Scientist: The target is an AraC family transcriptional regulator from an unclassified Clostridium, and the stretch modelled may be only one domain of it. Target sequence: MFLLNQGDNIVYKACEDVLKHIDEDITLTSIANKLNISKNYLCSIFKQQTGENFLEYATRAKMERAKILLKKYDYKVY
The binder is a nanobody of 119 residues. Starting sequence: EVQLLESGGGLVQPGGSLRLSCAASGRNIIFLDMAWFRQAPGKERELVSEIILIGMINYADSVKGRFTISRDNSKNTLYLQMNSLKPEDTAVYYCNAKLHAGGGVYDYWGQGTLVTVSS

Predicted structure:
Amino acid sequence: MFLLNQGDNIVYKACEDVLKHIDEDITLTSIANKLNISKNYLCSIFKQQTGENFLEYATRAKMERAKILLKKYDYKVY
Amino acid sequence: EVQLLESGGGLVQPGGSLRLSCAASGRNIIFLDMAWFRQAPGKERELVSEIILIGMINYADSVKGRFTISRDNSKNTLYLQMNSLKPEDTAVYYCNAKLHAGGGVYDYWGQGTLVTVSS
């Protein structure tokens, strides 16, 4: 099922929060609390819509962030 | 399963513009890593632009400032607005979607659409 309004999608909001706070400790519990839903519900629908669990997504996001930092850091280390 | 259908290619003069479209079906593209690749004759396929992680956008250096990637989630469609086209932009342009699931990555490709930049 395609979503008509992405602003109302719970999983989209969770992903947005991950990217905004990528340099902080981010947990499924903290995001579920912000969205006023249960951790178990967020876990389930996150996997259903994205195809990966929250930890997998967050890890992939941190890896992309790290690639950006390493590109800048290579200049310093050279 | 994800199916991708590109359109919008054609013949254009240098300095001109084109907008490519990639209509997706099977999954909501907002949750896919979406990209445009291109392949010129005799060259390897190269990344042009991508939208990953629900909103992180990257461009190849050769197209920065001239090309804009976007999506319309209500139409489940990815776009590439190409401005200030040059002969070296001539290539078949491919839409790509990556699904990260089950510890792996599934790739889906469209058929390609030809862009020719010539006088």
């Amino acid at each position: 099922m395609f979503l008509l309004n992405q602003g109302d999608n719970i999983v989209y909001k969770a992903c947005e929060d991950v990217l905004k706070h990528i340099d902080e400790d981010i947990t499924l519990t903290s995001i579920a609390n912000k969205l006023n839903i249960s951790k178990n519900y967020l876990c389930s629908i996150f996997k259903q819509q994205t195809g990966e669990n929250f930890l997998e997504y967050a890890t992939r996001a941190k890896m992309e962030r790290a690639k950006i930092l390493l590109k800048k850091y290579d200049y310093k280390v050279y | 399963e994800v199916q991708l259908l590109e359109s919008g290619g054609g013949l254009v003069q240098p300095g001109g513009s084109l907008r490519l479209s990639c209509a997706a079906s099977g999954r909501n593209i907002i949750f896919l890593d979406m990209a445009w690749f291109r392949q010129a004759p005799g060259k390897e396929r190269e990344l042009v632009s991508e939208i990953i992680l629900i909103g992180m956008i990257n461009y190849a250096d050769s197209v920065k400032g001239r090309f804009t990637i976007s999506r319309d989630n209500s139409k489940n469609t990815l776009y590439l607005q190409m401005n200030s086209l040059k002969p070296e932009d001539t290539a078949v342009y491919y839409c790509n979607a990556k699904l990260h699931a089950g510890g792996g990555v599934y790739d889906y490709w469209g058929q390609g659409t030809l862009v020719t930049v010539s006088s």
Numbers run sequentially along each chain. Where does the nanobody sit?

Colleague: Mostly on helices. Regulators of this family typically grip DNA through helix-turn-helix motifs. The site mixes greasy target residues (Val11, Tyr12, Cys15, Leu19, Ile68) with charged ones (Glu16, Arg60, Glu64, Arg65), and loop residues such as Gly51 and Glu52 lie at its edge.

In the starting model, the binder's CDR1 places Ile30 on Gln6 and Tyr12, and Phe31 on Val11, Gln49 and Thr50, while Asp33 forms a salt bridge with Arg60. In CDR2, Ile52, Leu53, Ile54 and Met56 cover the helices. In CDR3, His100 and Ala101 reach Glu52, Arg60 and Gly51. All of this, structures and effects alike, is calculated from modelled interfaces; no experiment has tested it.

Scientist: Start in CDR3, with arginine in place of Gly104. What does the glycine touch, and what does the change do?

Colleague: Gly104 has no steady contact with the target. Predicted affinity is essentially unchanged, so the starting design remains the reference. Arg104 finds no steady partner either, though Met56 now also reaches the target's Leu19. The position probably lies too far out for its side chain to matter much.

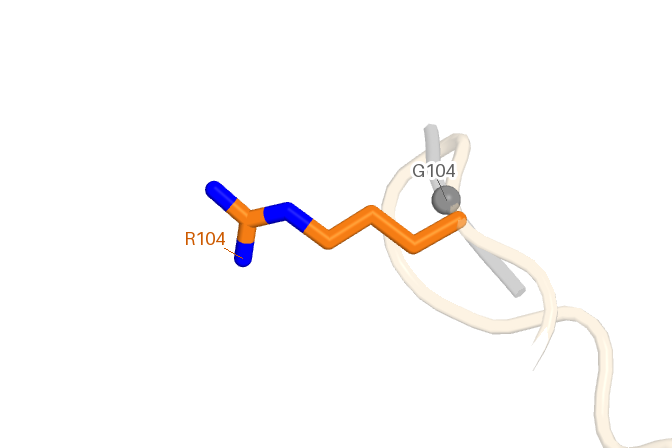
Close-up of arginine in place of Gly104, with the old side chain in gray and the new one in orange; no target residue, which would be blue, is close enough to be drawn. These views use one predicted model apiece and draw its polar contacts as dashes; the text counts only contacts that most of the models share.

Scientist: Next, CDR2: glycine in place of Leu53. That leucine lies against the target's Tyr57, Arg60, Ala61 and Glu64, and its backbone hydrogen-bonds to Tyr57.

Colleague: Predicted affinity is lower, and the reference stays. The model can't place this variant reliably, so its contacts can't be read. A likely reason is that glycine has no side chain with which to cover those four residues.

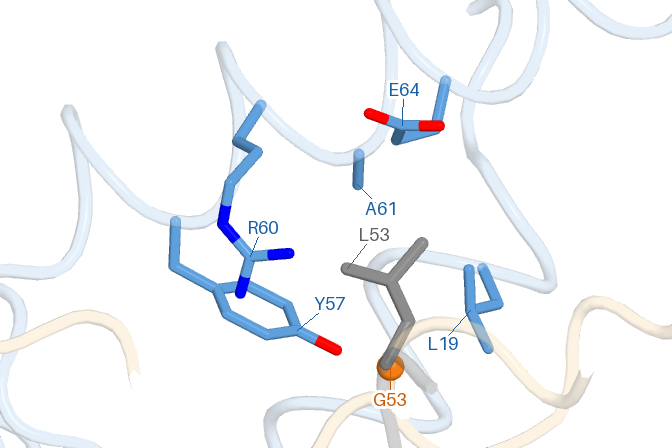
Close-up of glycine in place of Leu53, with target residues Leu19, Tyr57, Arg60, Ala61 and Glu64.

Scientist: And tyrosine in place of Leu53, starting from the same contacts?

Colleague: This variant also comes out with lower predicted affinity, and again without a dependable pose. The reference is kept. Tyrosine is larger than leucine and carries a polar hydroxyl, so it may simply not fit the space leucine fills.

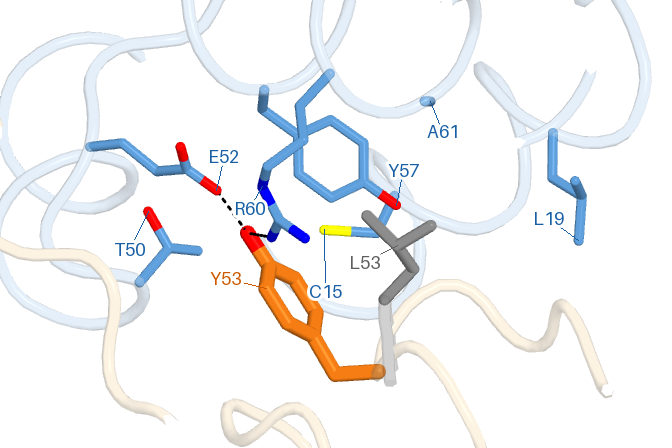
Close-up of tyrosine in place of Leu53, with target residues Cys15, Leu19, Thr50, Glu52, Tyr57, Arg60 and Ala61.

Scientist: In CDR1, take histidine in place of Arg27. What is the arginine doing?

Colleague: Very little: it only grazes the target's Gln49. With histidine, predicted affinity hardly moves, and the reference stands. His27 grazes Gln49 in the same way, which suggests a marginal position where either side chain will do.

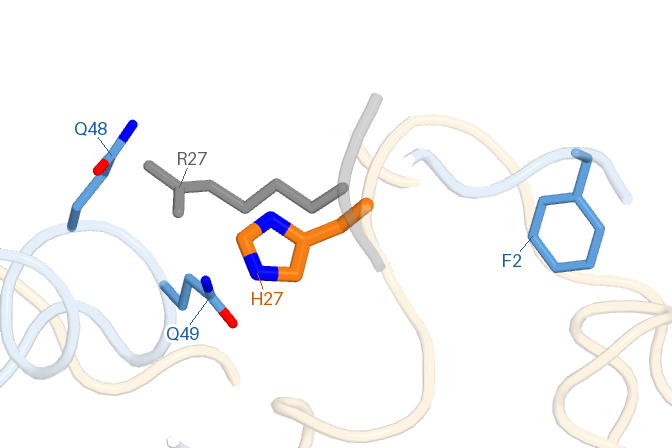
Close-up of histidine in place of Arg27, with target residues Phe2, Gln48 and Gln49.

Scientist: Now two changes together in CDR2: valine in place of Ile52 and isoleucine in place of Leu53. Ile52 rests on Glu64, and Leu53 has the contacts we've already described.

Colleague: Predicted affinity is higher, so this variant becomes the new reference. Val52 still rests on Glu64. Ile53 keeps its side-chain contacts with Tyr57, Arg60, Ala61 and Glu64, though the backbone hydrogen bond to Tyr57 is gone. Elsewhere, Phe31 gains Tyr12, and Met56 gains Leu19 and Arg65. Those extra contacts may account for the gain, but the pair was modelled together, so neither change can claim it.

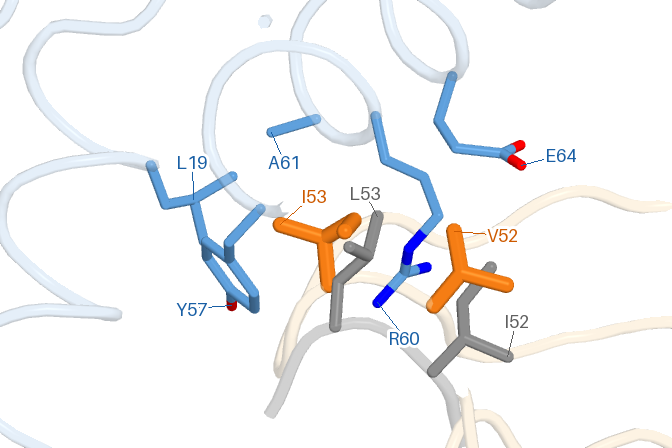
Close-up of isoleucine in place of Leu53 and valine in place of Ile52, with target residues Leu19, Tyr57, Arg60, Ala61 and Glu64.

Scientist: On that reference, phenylalanine in place of Ile57, also in CDR2. The isoleucine only brushes the target's Ile68.

Colleague: Predicted affinity is higher again, and the variant with Phe57 is the new reference. Yet Phe57 makes no steady contact with the target. Nearby, the binder's Glu50 is no longer close to the like-charged Glu64, but Asp33 now is. The contacts don't explain the gain.

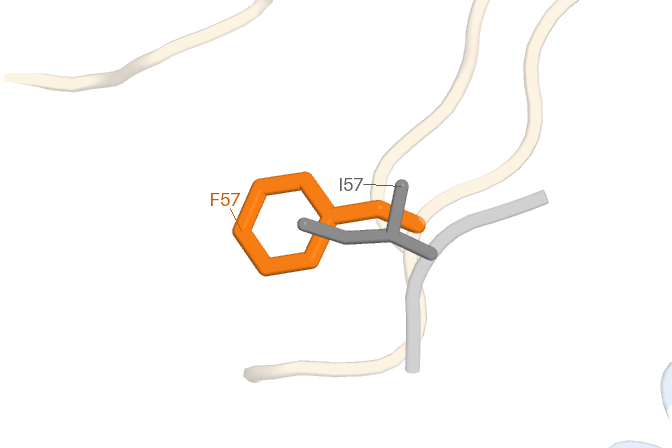
Close-up of phenylalanine in place of Ile57; no target residue is close enough to be drawn.

Scientist: Back to CDR1: threonine in place of Asn28, which hydrogen-bonds to the target's Gln6.

Colleague: The variant has higher predicted affinity and is carried forward as the reference. Thr28 has no steady contact, so the hydrogen bond is lost without a net penalty. Asp33 no longer sits close to Glu64, and easing that repulsion might help, but it is a thin explanation for the result.

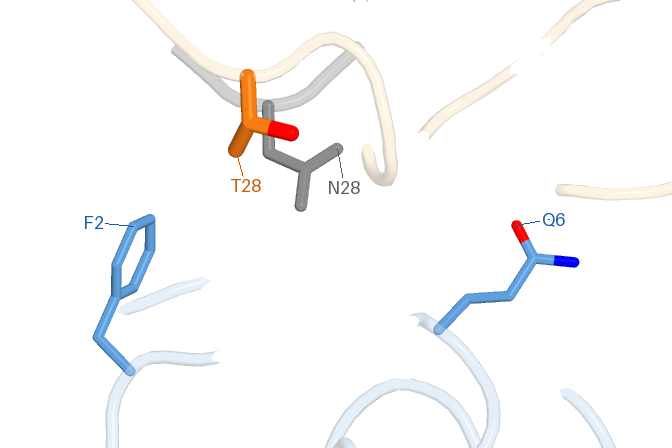
Close-up of threonine in place of Asn28, with target residues Phe2 and Gln6.

Scientist: Then tryptophan in place of Phe31. In the current reference that phenylalanine lies against Val11, Tyr12, Cys15, Gln49 and Thr50.

Colleague: Predicted affinity is lower, and the reference doesn't change. Trp31 keeps all of those neighbors except Cys15, and its side chain adds a hydrogen bond to the backbone of Gln49. The new bond evidently doesn't compensate; the larger ring system may be a poorer fit here.

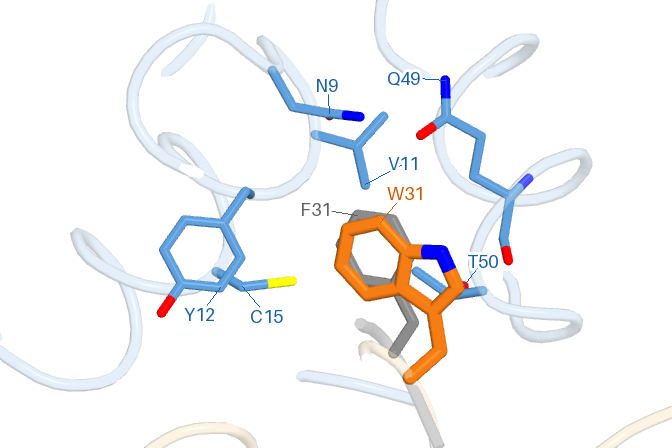
Close-up of tryptophan in place of Phe31, with target residues Asn9, Val11, Tyr12, Cys15, Gln49 and Thr50.

Scientist: Same position, with aspartate in place of Phe31?

Colleague: Here predicted affinity is much lower. The reference holds, and the model offers no reliable pose for the variant. Aspartate is small and negatively charged, so it probably can't replace an aromatic ring among residues such as Val11, Tyr12 and Cys15.

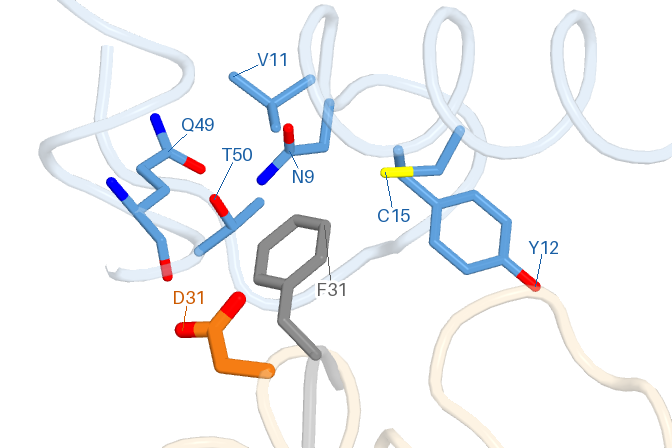
Close-up of aspartate in place of Phe31, with the variant laid onto the earlier design's pose and target residues Asn9, Val11, Tyr12, Cys15, Gln49 and Thr50.

Scientist: In CDR3, consider tyrosine in place of His100. The histidine lies against Glu52 and Arg60 and hydrogen-bonds to Arg60.

Colleague: Predicted affinity is about the same, so the reference stays. Tyr100 still covers Glu52 and Arg60 but lacks the hydrogen bond. Asp33 drifts close to Glu64 again, and the binder's Asp61 now touches the target's Tyr75. Perhaps a flat ring over Glu52 and Arg60 is most of what this position supplies.

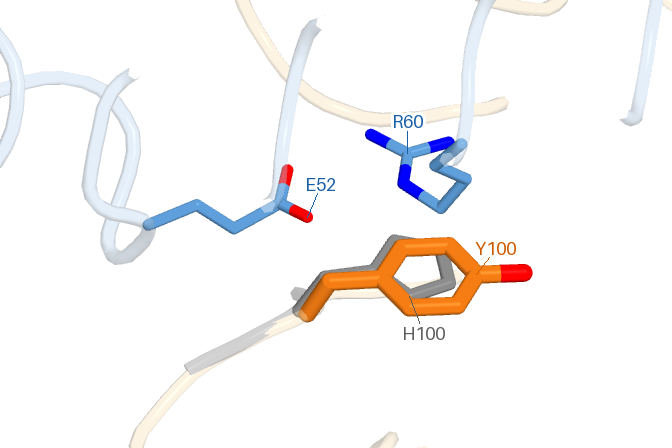
Close-up of tyrosine in place of His100, with target residues Glu52 and Arg60.

Scientist: Return to Phe31, with its five neighbors, and put leucine in its place.

Colleague: That gives lower predicted affinity, leaving the reference as it was. Leu31 still meets Val11, Tyr12 and Gln49 but loses Cys15 and Thr50. Leucine is greasy but smaller than phenylalanine and not aromatic, so it likely covers less of this patch.

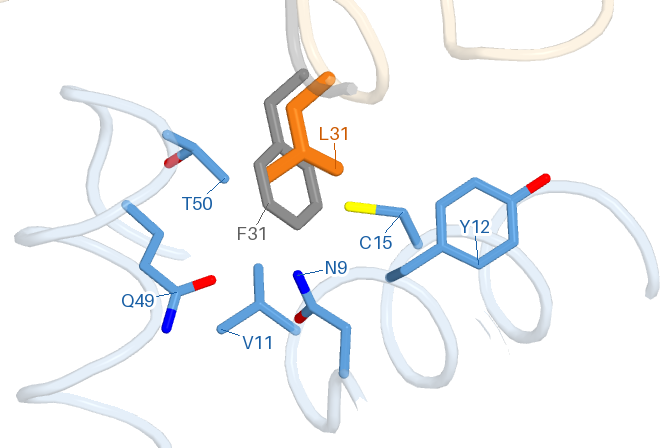
Close-up of leucine in place of Phe31, with target residues Asn9, Val11, Tyr12, Cys15, Gln49 and Thr50.

Scientist: What about combining tryptophan in place of Phe31 with tyrosine in place of His100? The old residues make the contacts already listed for the reference.

Colleague: Predicted affinity is lower, and the reference is retained. Trp31 now touches all five of phenylalanine's neighbors and again hydrogen-bonds to the backbone of Gln49. Tyr100 covers Glu52 and Arg60 without the hydrogen bond, and Asp33 again nears Glu64. Since tyrosine alone made little difference and tryptophan alone lowered the prediction, the tryptophan is the likelier cost.

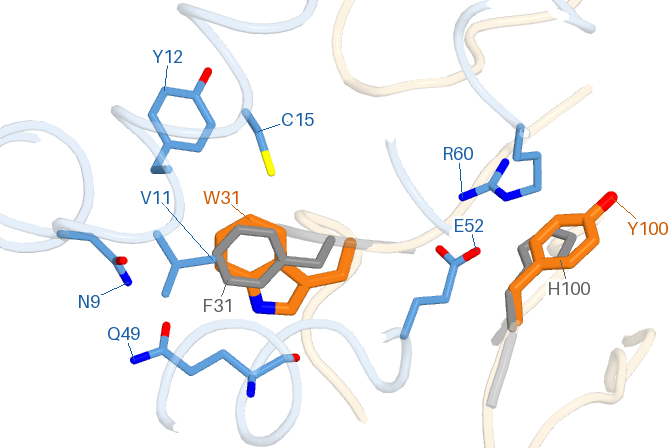
Close-up of tryptophan in place of Phe31 and tyrosine in place of His100, with target residues Asn9, Val11, Tyr12, Cys15, Gln49, Glu52 and Arg60.

Scientist: In CDR2, glutamate in place of Ile54. The isoleucine rests on Tyr12, Cys15 and Glu16.

Colleague: Predicted affinity is much lower; the reference stays put. Glu54 only skims Tyr12, Cys15 and Tyr57. A negative charge is probably a bad substitute for a greasy side chain here, all the more so near the target's own Glu16.

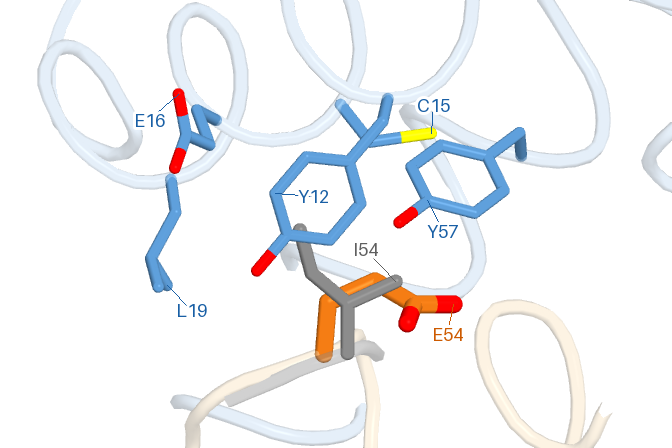
Close-up of glutamate in place of Ile54, with target residues Tyr12, Cys15, Glu16, Leu19 and Tyr57.

Scientist: Another pair: tyrosine in place of Val52 and lysine in place of Met56. Val52 rests on Glu64, while Met56 spans Leu19, Ile22, Glu64, Arg65 and Ile68.

Colleague: The pair brings a large drop in predicted affinity, so the reference is unchanged. With no trustworthy pose, the new contacts are unknown. Lysine's charge suits Leu19, Ile22 and Ile68 poorly, which may contribute, but nothing here separates its effect from the tyrosine's.

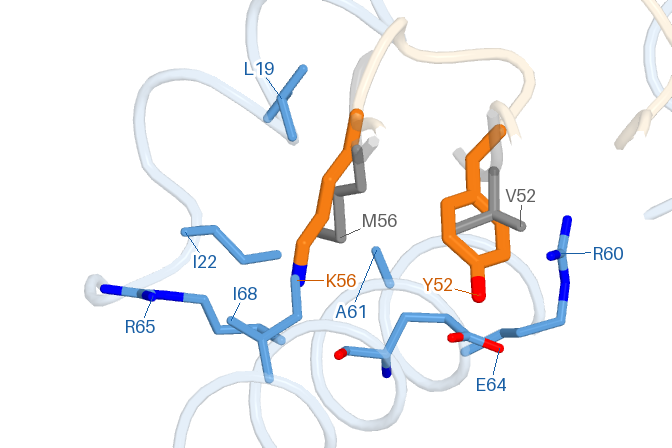
Close-up of lysine in place of Met56 and tyrosine in place of Val52, with the variant laid onto the earlier design's pose and target residues Leu19, Ile22, Arg60, Ala61, Glu64, Arg65 and Ile68.

Scientist: Try isoleucine in place of Asn58, which just skims the target's Ile68.

Colleague: Predicted affinity is lower, and the reference remains. Ile58 does settle against Ile68, a sensible greasy match, but Ile54 loses Glu16. The added contact may come at the expense of the neighboring fit.

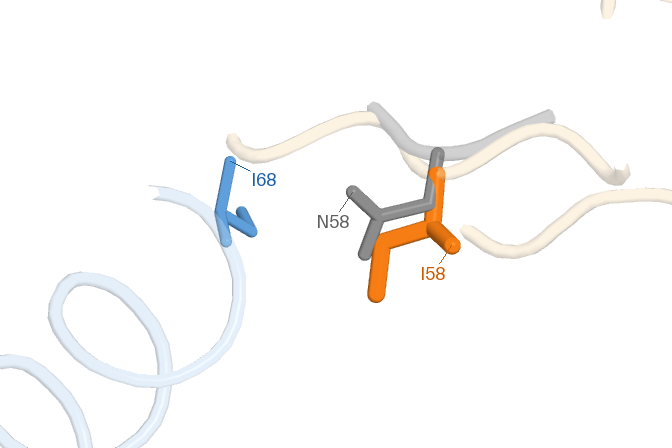
Close-up of isoleucine in place of Asn58, with target residue Ile68.

Scientist: Now isoleucine in place of Asp33, the residue in the salt bridge with Arg60.

Colleague: Predicted affinity is much lower, and the reference is kept. Ile33 lies against Arg60 but can't form a salt bridge. The backbone of Val52 gains a hydrogen bond to Arg60, while Ile53 loses Arg60 and Glu64, and Ile54 loses Glu16. Losing the negative charge opposite Arg60 is the most likely cause.

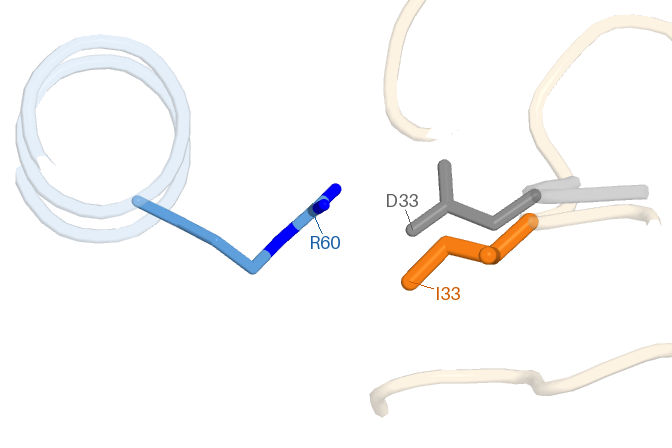
Close-up of isoleucine in place of Asp33, with target residue Arg60.

Scientist: Two more CDR2 changes at once: glutamate in place of Ile53 and arginine in place of Tyr59. Ile53 covers Tyr57, Arg60, Ala61 and Glu64; Tyr59 has no steady contact.

Colleague: Together they make predicted affinity much lower, and the reference is not replaced. Glu53 forms a salt bridge with Arg60, and Arg59 just reaches Ile68, but the whole pose shifts. Asp33 loses its own salt bridge with Arg60. Ile54 leaves Tyr12 and Cys15 for Tyr57 and Arg60, and Ile30 meets Gln6. One salt bridge seems to have been swapped for another at the cost of greasy contact, though the two changes can't be judged apart.

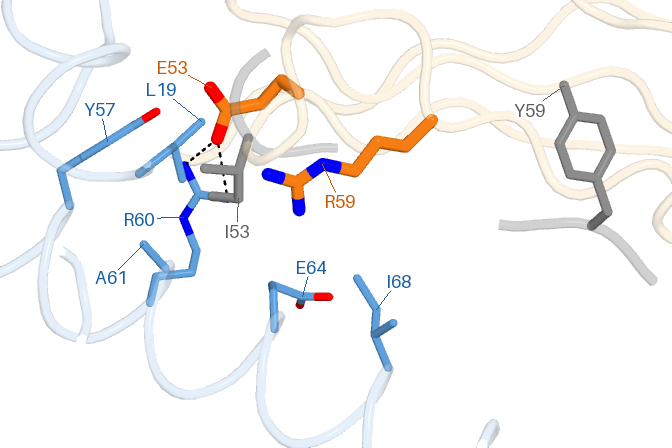
Close-up of glutamate in place of Ile53 and arginine in place of Tyr59, with target residues Leu19, Tyr57, Arg60, Ala61, Glu64 and Ile68.

Scientist: And asparagine in place of Asp33 together with lysine in place of Leu99? Asp33 holds the salt bridge to Arg60, and Leu99 grazes Thr50.

Colleague: Predicted affinity is much lower, so the reference is still the one with Thr28. Asn33 scarcely meets Arg60, and Lys99 has no steady contact. Ile30 gains Gln6, but Ile53 loses Arg60 and Glu64, and Ile54 loses Glu16. Asparagine is neutral, so the missing charge is a plausible reason, with lysine's share unknown.

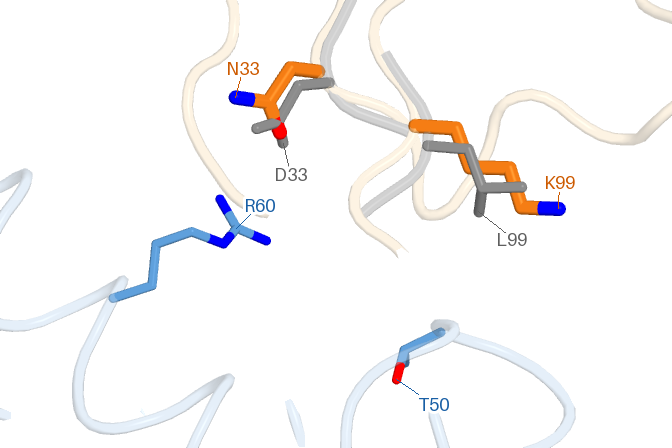
Close-up of asparagine in place of Asp33 and lysine in place of Leu99, with target residues Thr50 and Arg60.

Scientist: Which design does that leave as the best overall?

Colleague: The one carrying Thr28, Val52, Ile53 and Phe57. Its predicted affinity is much higher than the starting design's, and its modelled interface is held with moderate confidence. Besides the contacts we've covered, the framework residue Asn73 hydrogen-bonds to the target's Gln6. One blemish is Glu50, which sits close to the like-charged Glu64. Final sequence: EVQLLESGGGLVQPGGSLRLSCAASGRTIIFLDMAWFRQAPGKERELVSEIVIIGMFNYADSVKGRFTISRDNSKNTLYLQMNSLKPEDTAVYYCNAKLHAGGGVYDYWGQGTLVTVSS

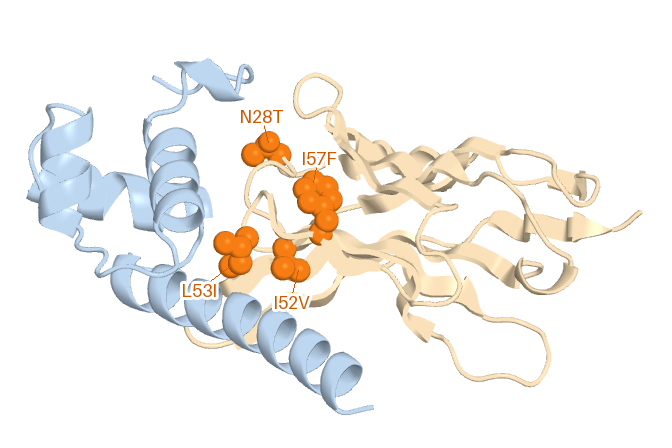
The whole final complex, with the target in pale blue, the binder in pale orange, and the side chains that differ from the start shown as orange spheres.

Scientist: So what does this target want from a binder?

Colleague: The predictions favor a greasy core with one well-placed negative charge. Position 31 wants phenylalanine against Val11, Tyr12 and Cys15: tryptophan, leucine and aspartate all do worse. Position 54 wants a greasy residue such as isoleucine, and glutamate there is very costly. Position 53 suits a mid-sized greasy side chain, since glycine and tyrosine both fall short. Isoleucine does well there, but only as tested alongside Val52, and glutamate fails in a pair.

Position 33 needs its negative charge facing Arg60. Isoleucine alone loses a great deal, and asparagine does too, though in company with Lys99. Valine at 52 and methionine at 56 look worth keeping, but the evidence against tyrosine and lysine there comes from a single pair. At position 100, histidine and tyrosine serve about equally well.

Scientist: And beyond that core?

Colleague: Positions 27 and 104 tolerate the changes tried. Thr28 and Phe57 are favored, for reasons the contacts don't reveal. Avoid putting charge into the greasy patch, and don't assume that an added contact helps: Ile58 gains one, as does Trp31, and both lower the prediction.